# Side-chain substitutions in a minibinder for an XRE family regulator

A leucine lies beside an aspartate on one helix of the target, placing a greasy side chain next to a negative charge. The target is an XRE family transcriptional regulator from Phaeodactylibacter, or possibly one domain of it, and the binder is an 88-residue miniprotein.

Target sequence: METYPDIPSFFAEQGPEPIERFVSLNLDLSQRIYTLLQERSWSESDLARALSITEAEVSLRLGGTYDWRLREVVELEVVLGGALIMITE

Starting binder: MAKIKISDKIYLYMRPFPRAEGGKRYFQGVVVTETGLYPLRFIADGENINFIPYDPENEEIKEVIKKLEELLETRPEVILEAIEELLQ

This is the structural model for those sequences.
Amino acid sequence: METYPDIPSFFAEQGPEPIERFVSLNLDLSQRIYTLLQERSWSESDLARALSITEAEVSLRLGGTYDWRLREVVELEVVLGGALIMITE
Amino acid sequence: MAKIKISDKIYLYMRPFPRAEGGKRYFQGVVVTETGLYPLRFIADGENINFIPYDPENEEIKEVIKKLEELLETRPEVILEAIEELLQ
């Protein structure tokens, strides 16, 4: 069951740049989350517990293709004690 | 982040994974195809690269991994230079 539109459907009218931007942001976000985990000496299991989701779901979300909801990102910032997103001028 | 063209309309986007053990370097990536996005990890131990998909039963990612392995055999500099760039 799809919880996110397939890539061709989402980008049928837009070309490849939005895909590249999505992947770049996702990988950047995952890298930042892993850095915060390392600073806290937390495993993915610790994060799963803090978020009340499974470790498998954490791994899936951090894989680089998850369509993060803003609420989920903010929850991570609270749980991890660090900023994940910044709005540019 | 590094972007590698694997073949026509298939690209790998990759970043270092913040973990290193011994001489092994860990990377996180997403393969972009016409049909979807496929996350994978890979471990570089010198010039030896092991590609690890998150969904190993997916037939499309199996095919992509074969192409990555062929690319590594025929034009290893494409992947190895991207790795070197990311580690600087």
């Amino acid at each position: 069951m799809e919880t996110y539109p397939d890539i061709p459907s989402f980008f049928a009218e837009q070309g490849p740049e939005p895909i590249e931007r999505f992947v770049s942001l996702n990988l950047d976000l995952s890298q930042r989350i892993y850095t915060l985990l390392q600073e806290r000496s937390w495993s993915e299991s610790d994060l799963a517990r803090a978020l009340s989701i499974t470790e498998a779901e954490v791994s899936l979300r951090l894989g680089g293709t998850y369509d993060w909801r803003l609420r989920e990102v903010v929850e991570l910032e609270v749980v991890l004690g660090g900023a994940l997103i910044m709005i540019t001028e | 982040m590094a972007k590698i063209k694997i073949s026509d309309k298939i690209y790998l986007y990759m970043r270092p994974f913040p973990r290193a053990e011994g001489g092994k370097r860990y990377f996180q990536g997403v393969v972009v195809t016409e049909t979807g996005l496929y996350p994978l990890r890979f471990i570089a131990d010198g010039e030896n690269i092991n590609f690890i998909p998150y969904d190993p039963e997916n037939e499309e990612i199996k095919e992509v991994i074969k192409k990555l392995e062929e690319l590594l055999e025929t034009r290893p500099e494409v992947i190895l230079e991207a790795i070197e760039e990311l580690l600087q």

The leucine is target L27, and the binder faces its helix with several strands and loops. All structures and outcomes here are computed, and none has been tested experimentally. Substitutions are always in the binder, and each variant is compared with the current lead, initially the starting design.

## Y54→Q

Loop residue Y54 rests against target G63. The substitution is predicted to be harmless, and the lead stays. Glutamine hydrogen-bonds to the backbone of target S59, perhaps compensating for the lost ring contact.

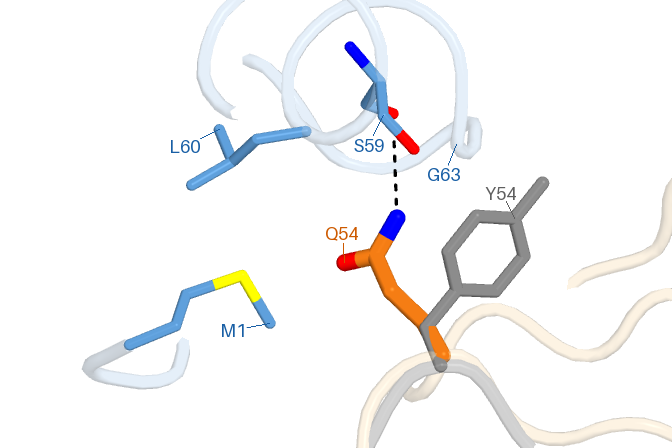
Y54→Q near target S59, L60 and G63, with the old side chain gray, the new one orange and target residues blue. These views use one predicted model apiece and draw its polar contacts as dashes; the text goes by what most predictions agree on, which may be fewer bonds.

## R15→A and F17→K

R15, on the second strand, lies against target L27, forms a salt bridge with D28 and hydrogen-bonds to Q31. Loop residue F17 leans on target Y34. The modelled interaction holds steady, and neither substitution is kept. Alanine touches target L27 and Q31, while lysine only grazes Q31. The two effects could be small or could cancel.

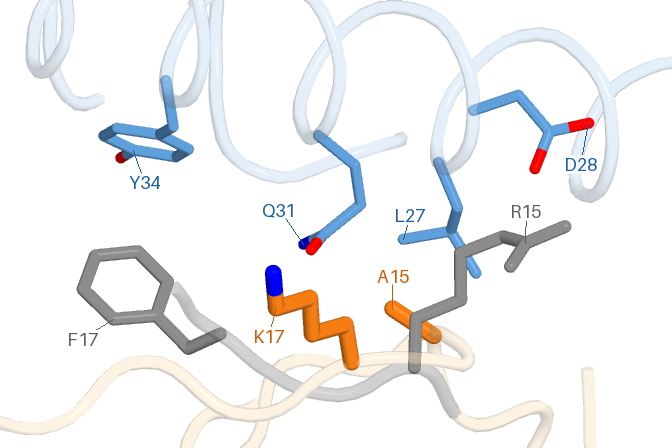
R15→A and F17→K beside target L27, D28, Q31 and Y34.

## K3→H and Y38→S

K3, on the first strand, pairs with target E20, and Y38, on the fourth, brushes target T65. Predicted binding hardly changes, so the lead stands. Both new residues make only faint contact and the binder shifts. Fresh contacts with target V23 and L60 may offset the missing salt bridge.

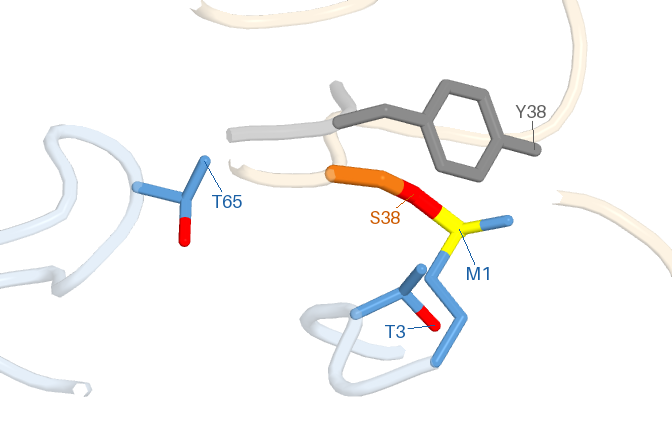
Y38→S near target M1, T3 and T65.

## M1→P and P16→Y

The binder's M1 touches target S24, and P16, on the second strand, grazes target Q31. The modelled interaction gets stronger, and this variant becomes the current lead. P1 reaches target L27 as well as S24, the Y16 backbone hydrogen-bonds to target Q31, and binder F17 gains contact with target S30 and Q31. Better coverage of the helix may explain the gain, though neither substitution can be credited alone.

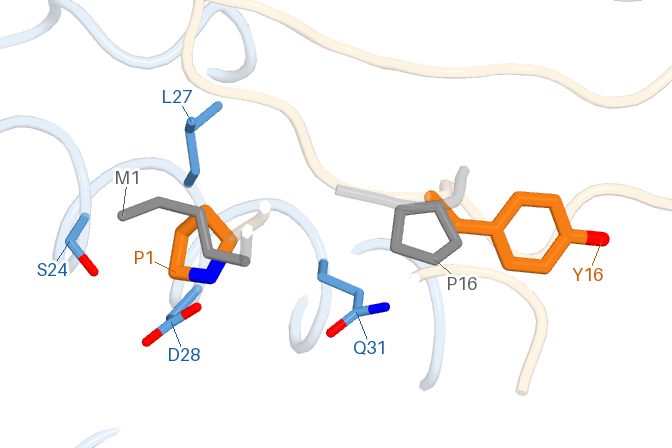
M1→P and P16→Y with target S24, L27, D28 and Q31.

## R15→G

R15 still engages target L27, D28 and Q31. Removing its side chain is predicted to be harmless, and arginine stays. Glycine makes no lasting contact, but binder R19 gains a hydrogen bond to target Y34 and a salt bridge with E44, which may compensate.

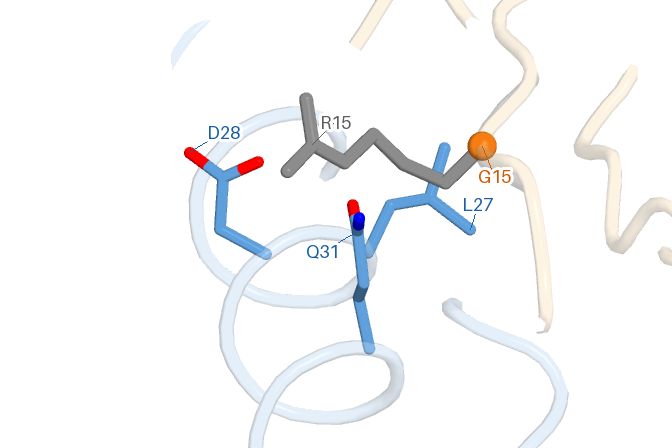
R15→G opposite target L27, D28 and Q31.

## L37→I

L37, on the fourth strand, nestles among target I7, F22, V23 and T65. The change is expected neither to help nor to hurt, and is not adopted. Isoleucine loses V23 but keeps the others, suggesting that this largely nonpolar patch accepts a similarly sized aliphatic group.

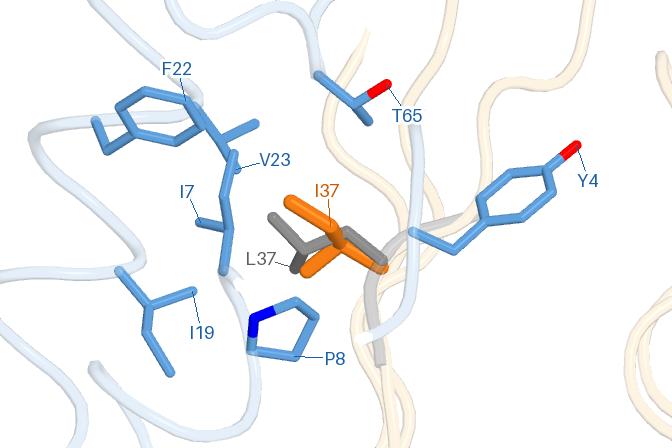
L37→I among target I7, F22, V23 and T65.

## L37→F and R41→K

L37 occupies that same patch, while R41, further along the strand, forms a salt bridge with target E44. The pair is predicted to impair binding and is dropped. Phenylalanine adds target P8 and I19 but loses V23, and lysine trades the salt bridge for a hydrogen bond to target S59. Either the bulkier ring or the lost charge pair could be responsible.

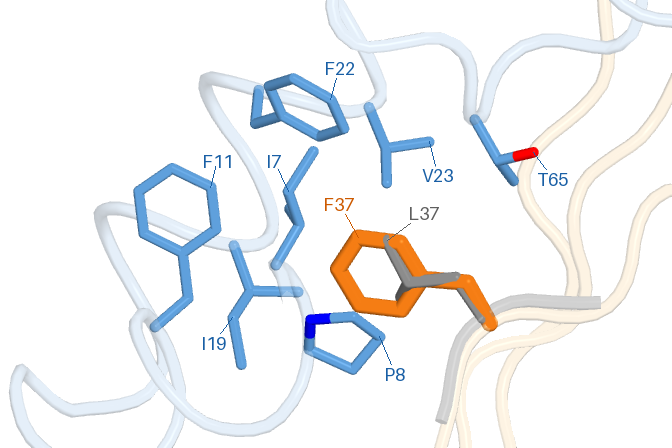
L37→F with target I7, P8, I19, F22, V23 and T65.

## N58→I

Loop residue N58 just reaches target Y4. The modelled interaction is about as strong as before, and the lead is unchanged. Isoleucine finds no stable partner, as might be expected at the rim of an interface.

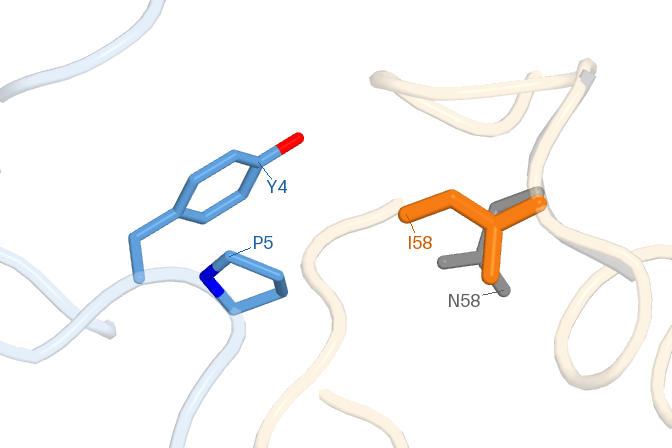
N58→I near target Y4 and P5.

## T35→K

T35 sits in a loop without consistent target contact. Lysine is predicted to be harmless here but is not kept. It too stays clear of the target, so its charge probably has little to act on.

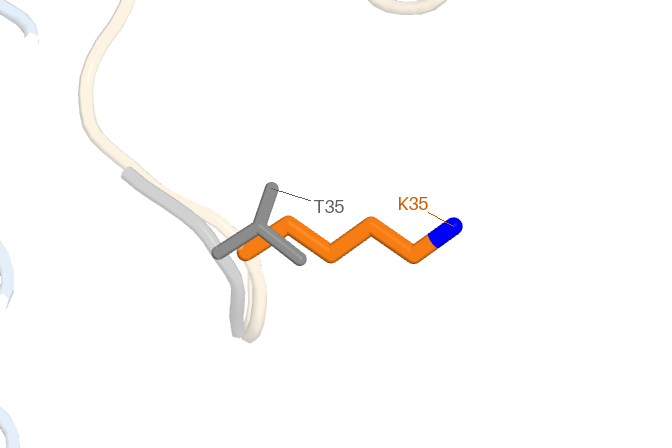
T35→K, with no target residue close enough to be drawn.

## V30→M

V30, on the third strand, fits against target V23, L27, G64 and T65. The substitution is expected to hurt badly and is discarded. The variant cannot be placed on the target with confidence, so its contacts are unknown. Plausibly, the longer methionine overfills a space suited to compact valine.

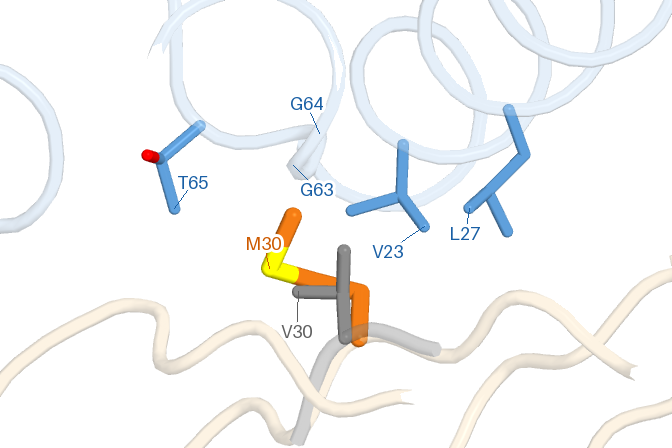
V30→M with target V23, L27, G63, G64 and T65.

## R15→P

Proline replaces the arginine that spans target L27, D28 and Q31. The modelled interaction gets much weaker, and the lead stays. P15 only skims L27 and Q31, and binder F17 and P18 both lose target Y34. Since glycine is tolerated, the likely problem is proline's constrained backbone, which may distort the strand and the following loop.

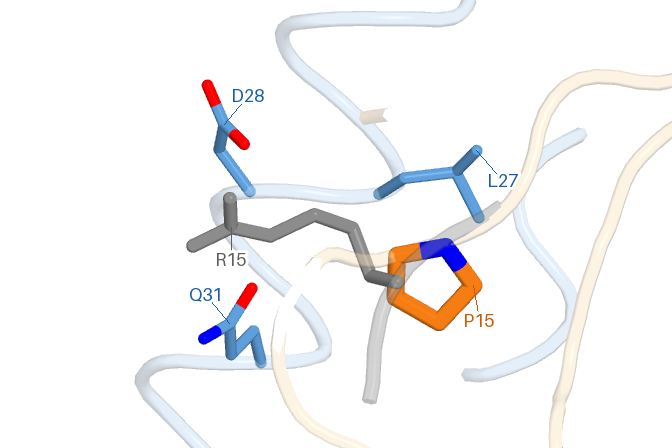
R15→P facing target L27, D28 and Q31.

## F17→M and Y54→L

F17 covers target S30, Q31 and Y34. In the current lead, Y54 touches target S59 and L60 and hydrogen-bonds to the S59 backbone. Together the substitutions leave predicted binding about level, and neither is retained. M17 keeps only Y34 and L54 only L60, suggesting that modest nonpolar contact can suffice in these loops.

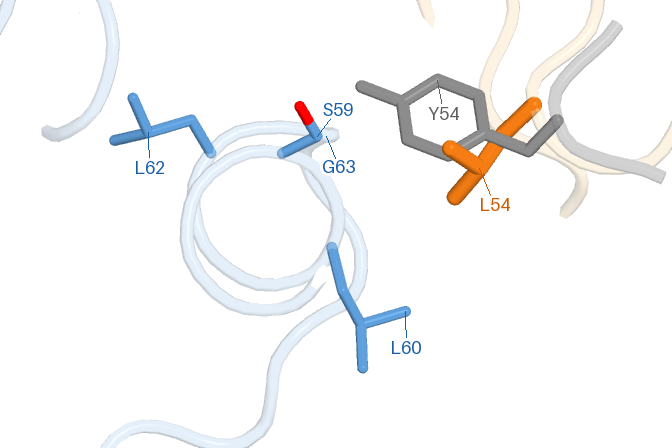
Y54→L beside target S59, L60, L62 and G63.

## R15→A

Alanine now comes alone, replacing the arginine that contacts target L27, D28 and Q31. It is predicted to improve binding greatly, and the variant becomes the current lead. A15 touches just L27, binder Q28 gains contact with target L62, and the Y16 hydrogen bond to target Q31 disappears.

A methyl group may cover the leucine without the cost of immobilizing a long, charged chain, while keeping the contact and strand preference that glycine lacks. The earlier alanine variant also carried F17→K and lacked P1 and Y16, and either difference could account for its lack of gain.

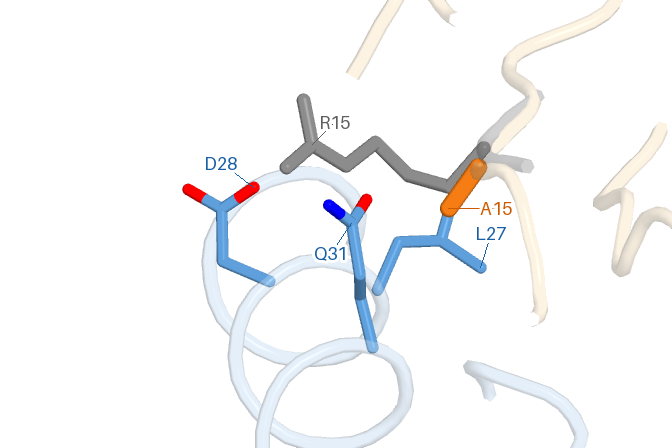
R15→A against target L27, D28 and Q31.

## Y16→H and Q28→Y

Y16 now grazes target Q31. The binder's Q28, on the third strand, contacts target L27, L62 and G63 and hydrogen-bonds to the G63 backbone. The pair is predicted to be very harmful and is rejected. H16 makes a backbone hydrogen bond to target Q31, and Y28 bonds to target E44 and S59. However, binder positions 15, 28 and 30 all lose target L27, which probably outweighs the new bonds.

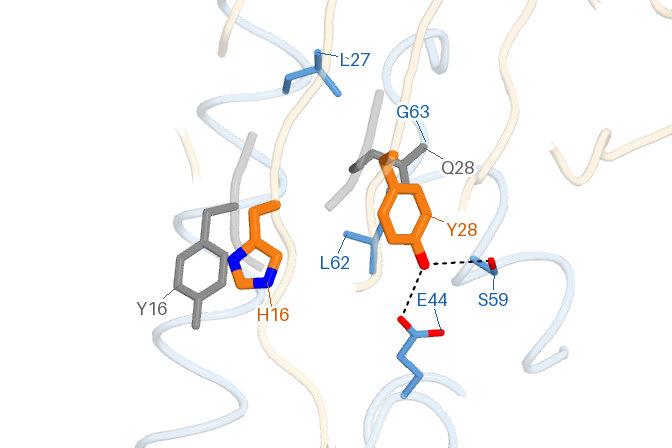
Q28→Y and Y16→H with target L27, E44, S59, L62 and G63.

## P1→E and F17→Y

P1 rests on target S24 and L27, and F17 on target S30, Q31 and Y34. The modelled interaction weakens sharply, so the lead stands. E1 hydrogen-bonds to S24 but leaves L27 and brings its negative charge near target D28. Y17 retains only Y34, and binder A15 also loses L27. Repulsion and poorer packing may both contribute.

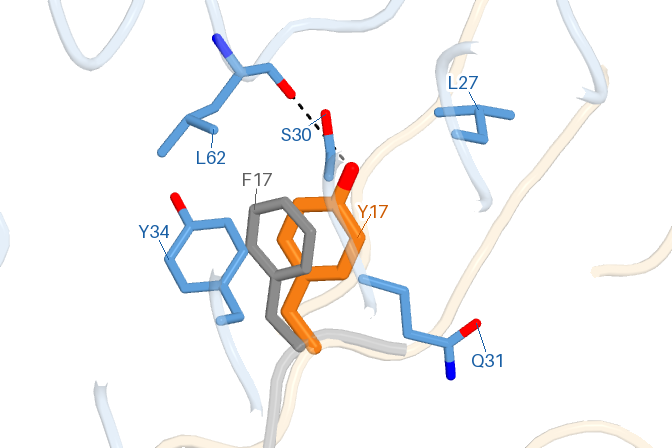
F17→Y near target L27, S30, Q31, Y34 and L62.

## Y13→K and L37→Q

Y13, on the second strand, lies against target E20 and V23 and hydrogen-bonds to E20. L37 touches target F22, V23 and T65. These substitutions are expected to hurt and are not kept. K13 holds both partners and adds a salt bridge with E20 and a hydrogen bond to target S24, but Q37 touches only target I19. A polar amide probably suits the greasy patch poorly, although its effect is not isolated and binder A15 again loses target L27.

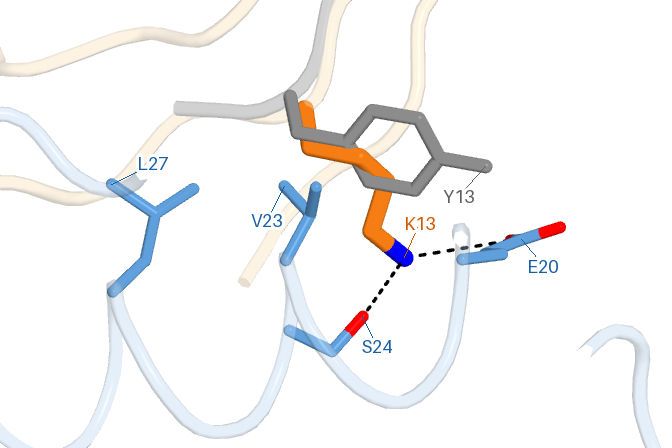
Y13→K with target E20, V23, S24 and L27.

## P1→Q and V32→S

P1 contacts target S24 and L27, while V32, on the third strand, brushes target I19 and V23. The pair is predicted to impair binding severely and is dropped. Q1 hydrogen-bonds to target S24 and D28 but gives up L27, and S32 only grazes I19. Polar bonds may again be a poor exchange for nonpolar cover, though serine could also destabilize the strand.

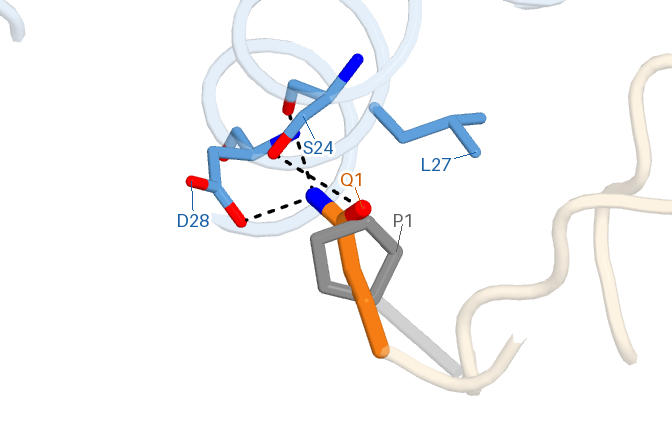
P1→Q beside target S24, L27 and D28.

## What this target wants from a binder

The best design carries M1→P, R15→A and P16→Y. Its interface is modelled with confidence, and it is predicted to bind far better than the starting design.

Final binder: PAKIKISDKIYLYMAYFPRAEGGKRYFQGVVVTETGLYPLRFIADGENINFIPYDPENEEIKEVIKKLEELLETRPEVILEAIEELLQ

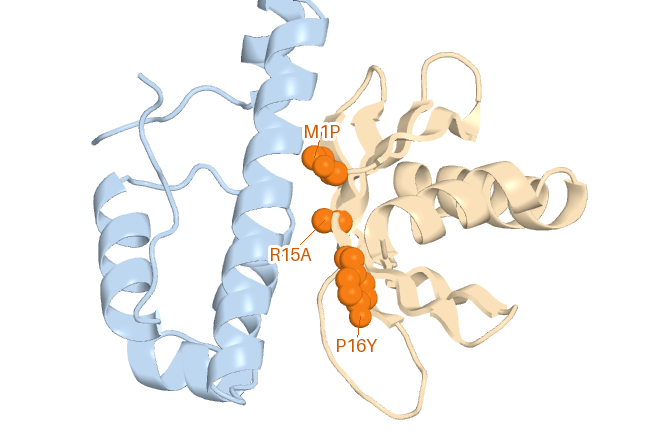
The final complex, with the target pale blue, the binder pale orange and side chains that differ from the start as orange spheres.

The predictions favor close cover of target L27 by binder P1, A15, Q28 and V30. The clearest single-position evidence is for alanine at 15 and compact valine at 30. They also favor an aliphatic residue at 37, leucine or isoleucine, against target F22 and T65.

Around this core, binder Y13 meets target E20 and V23, F17 and P18 lean on target Y34, and K3 and R41 pair with target E20 and E44. Binder positions 35, 54 and 58 appear more permissive.

The predictions disfavor proline at 15 and methionine at 30. With less certainty, because these came in pairs, they disfavor polar or acidic residues at 1, tyrosine at 28, and aromatic or polar residues at 37. Extra hydrogen bonds are not expected to make up for uncovering target L27.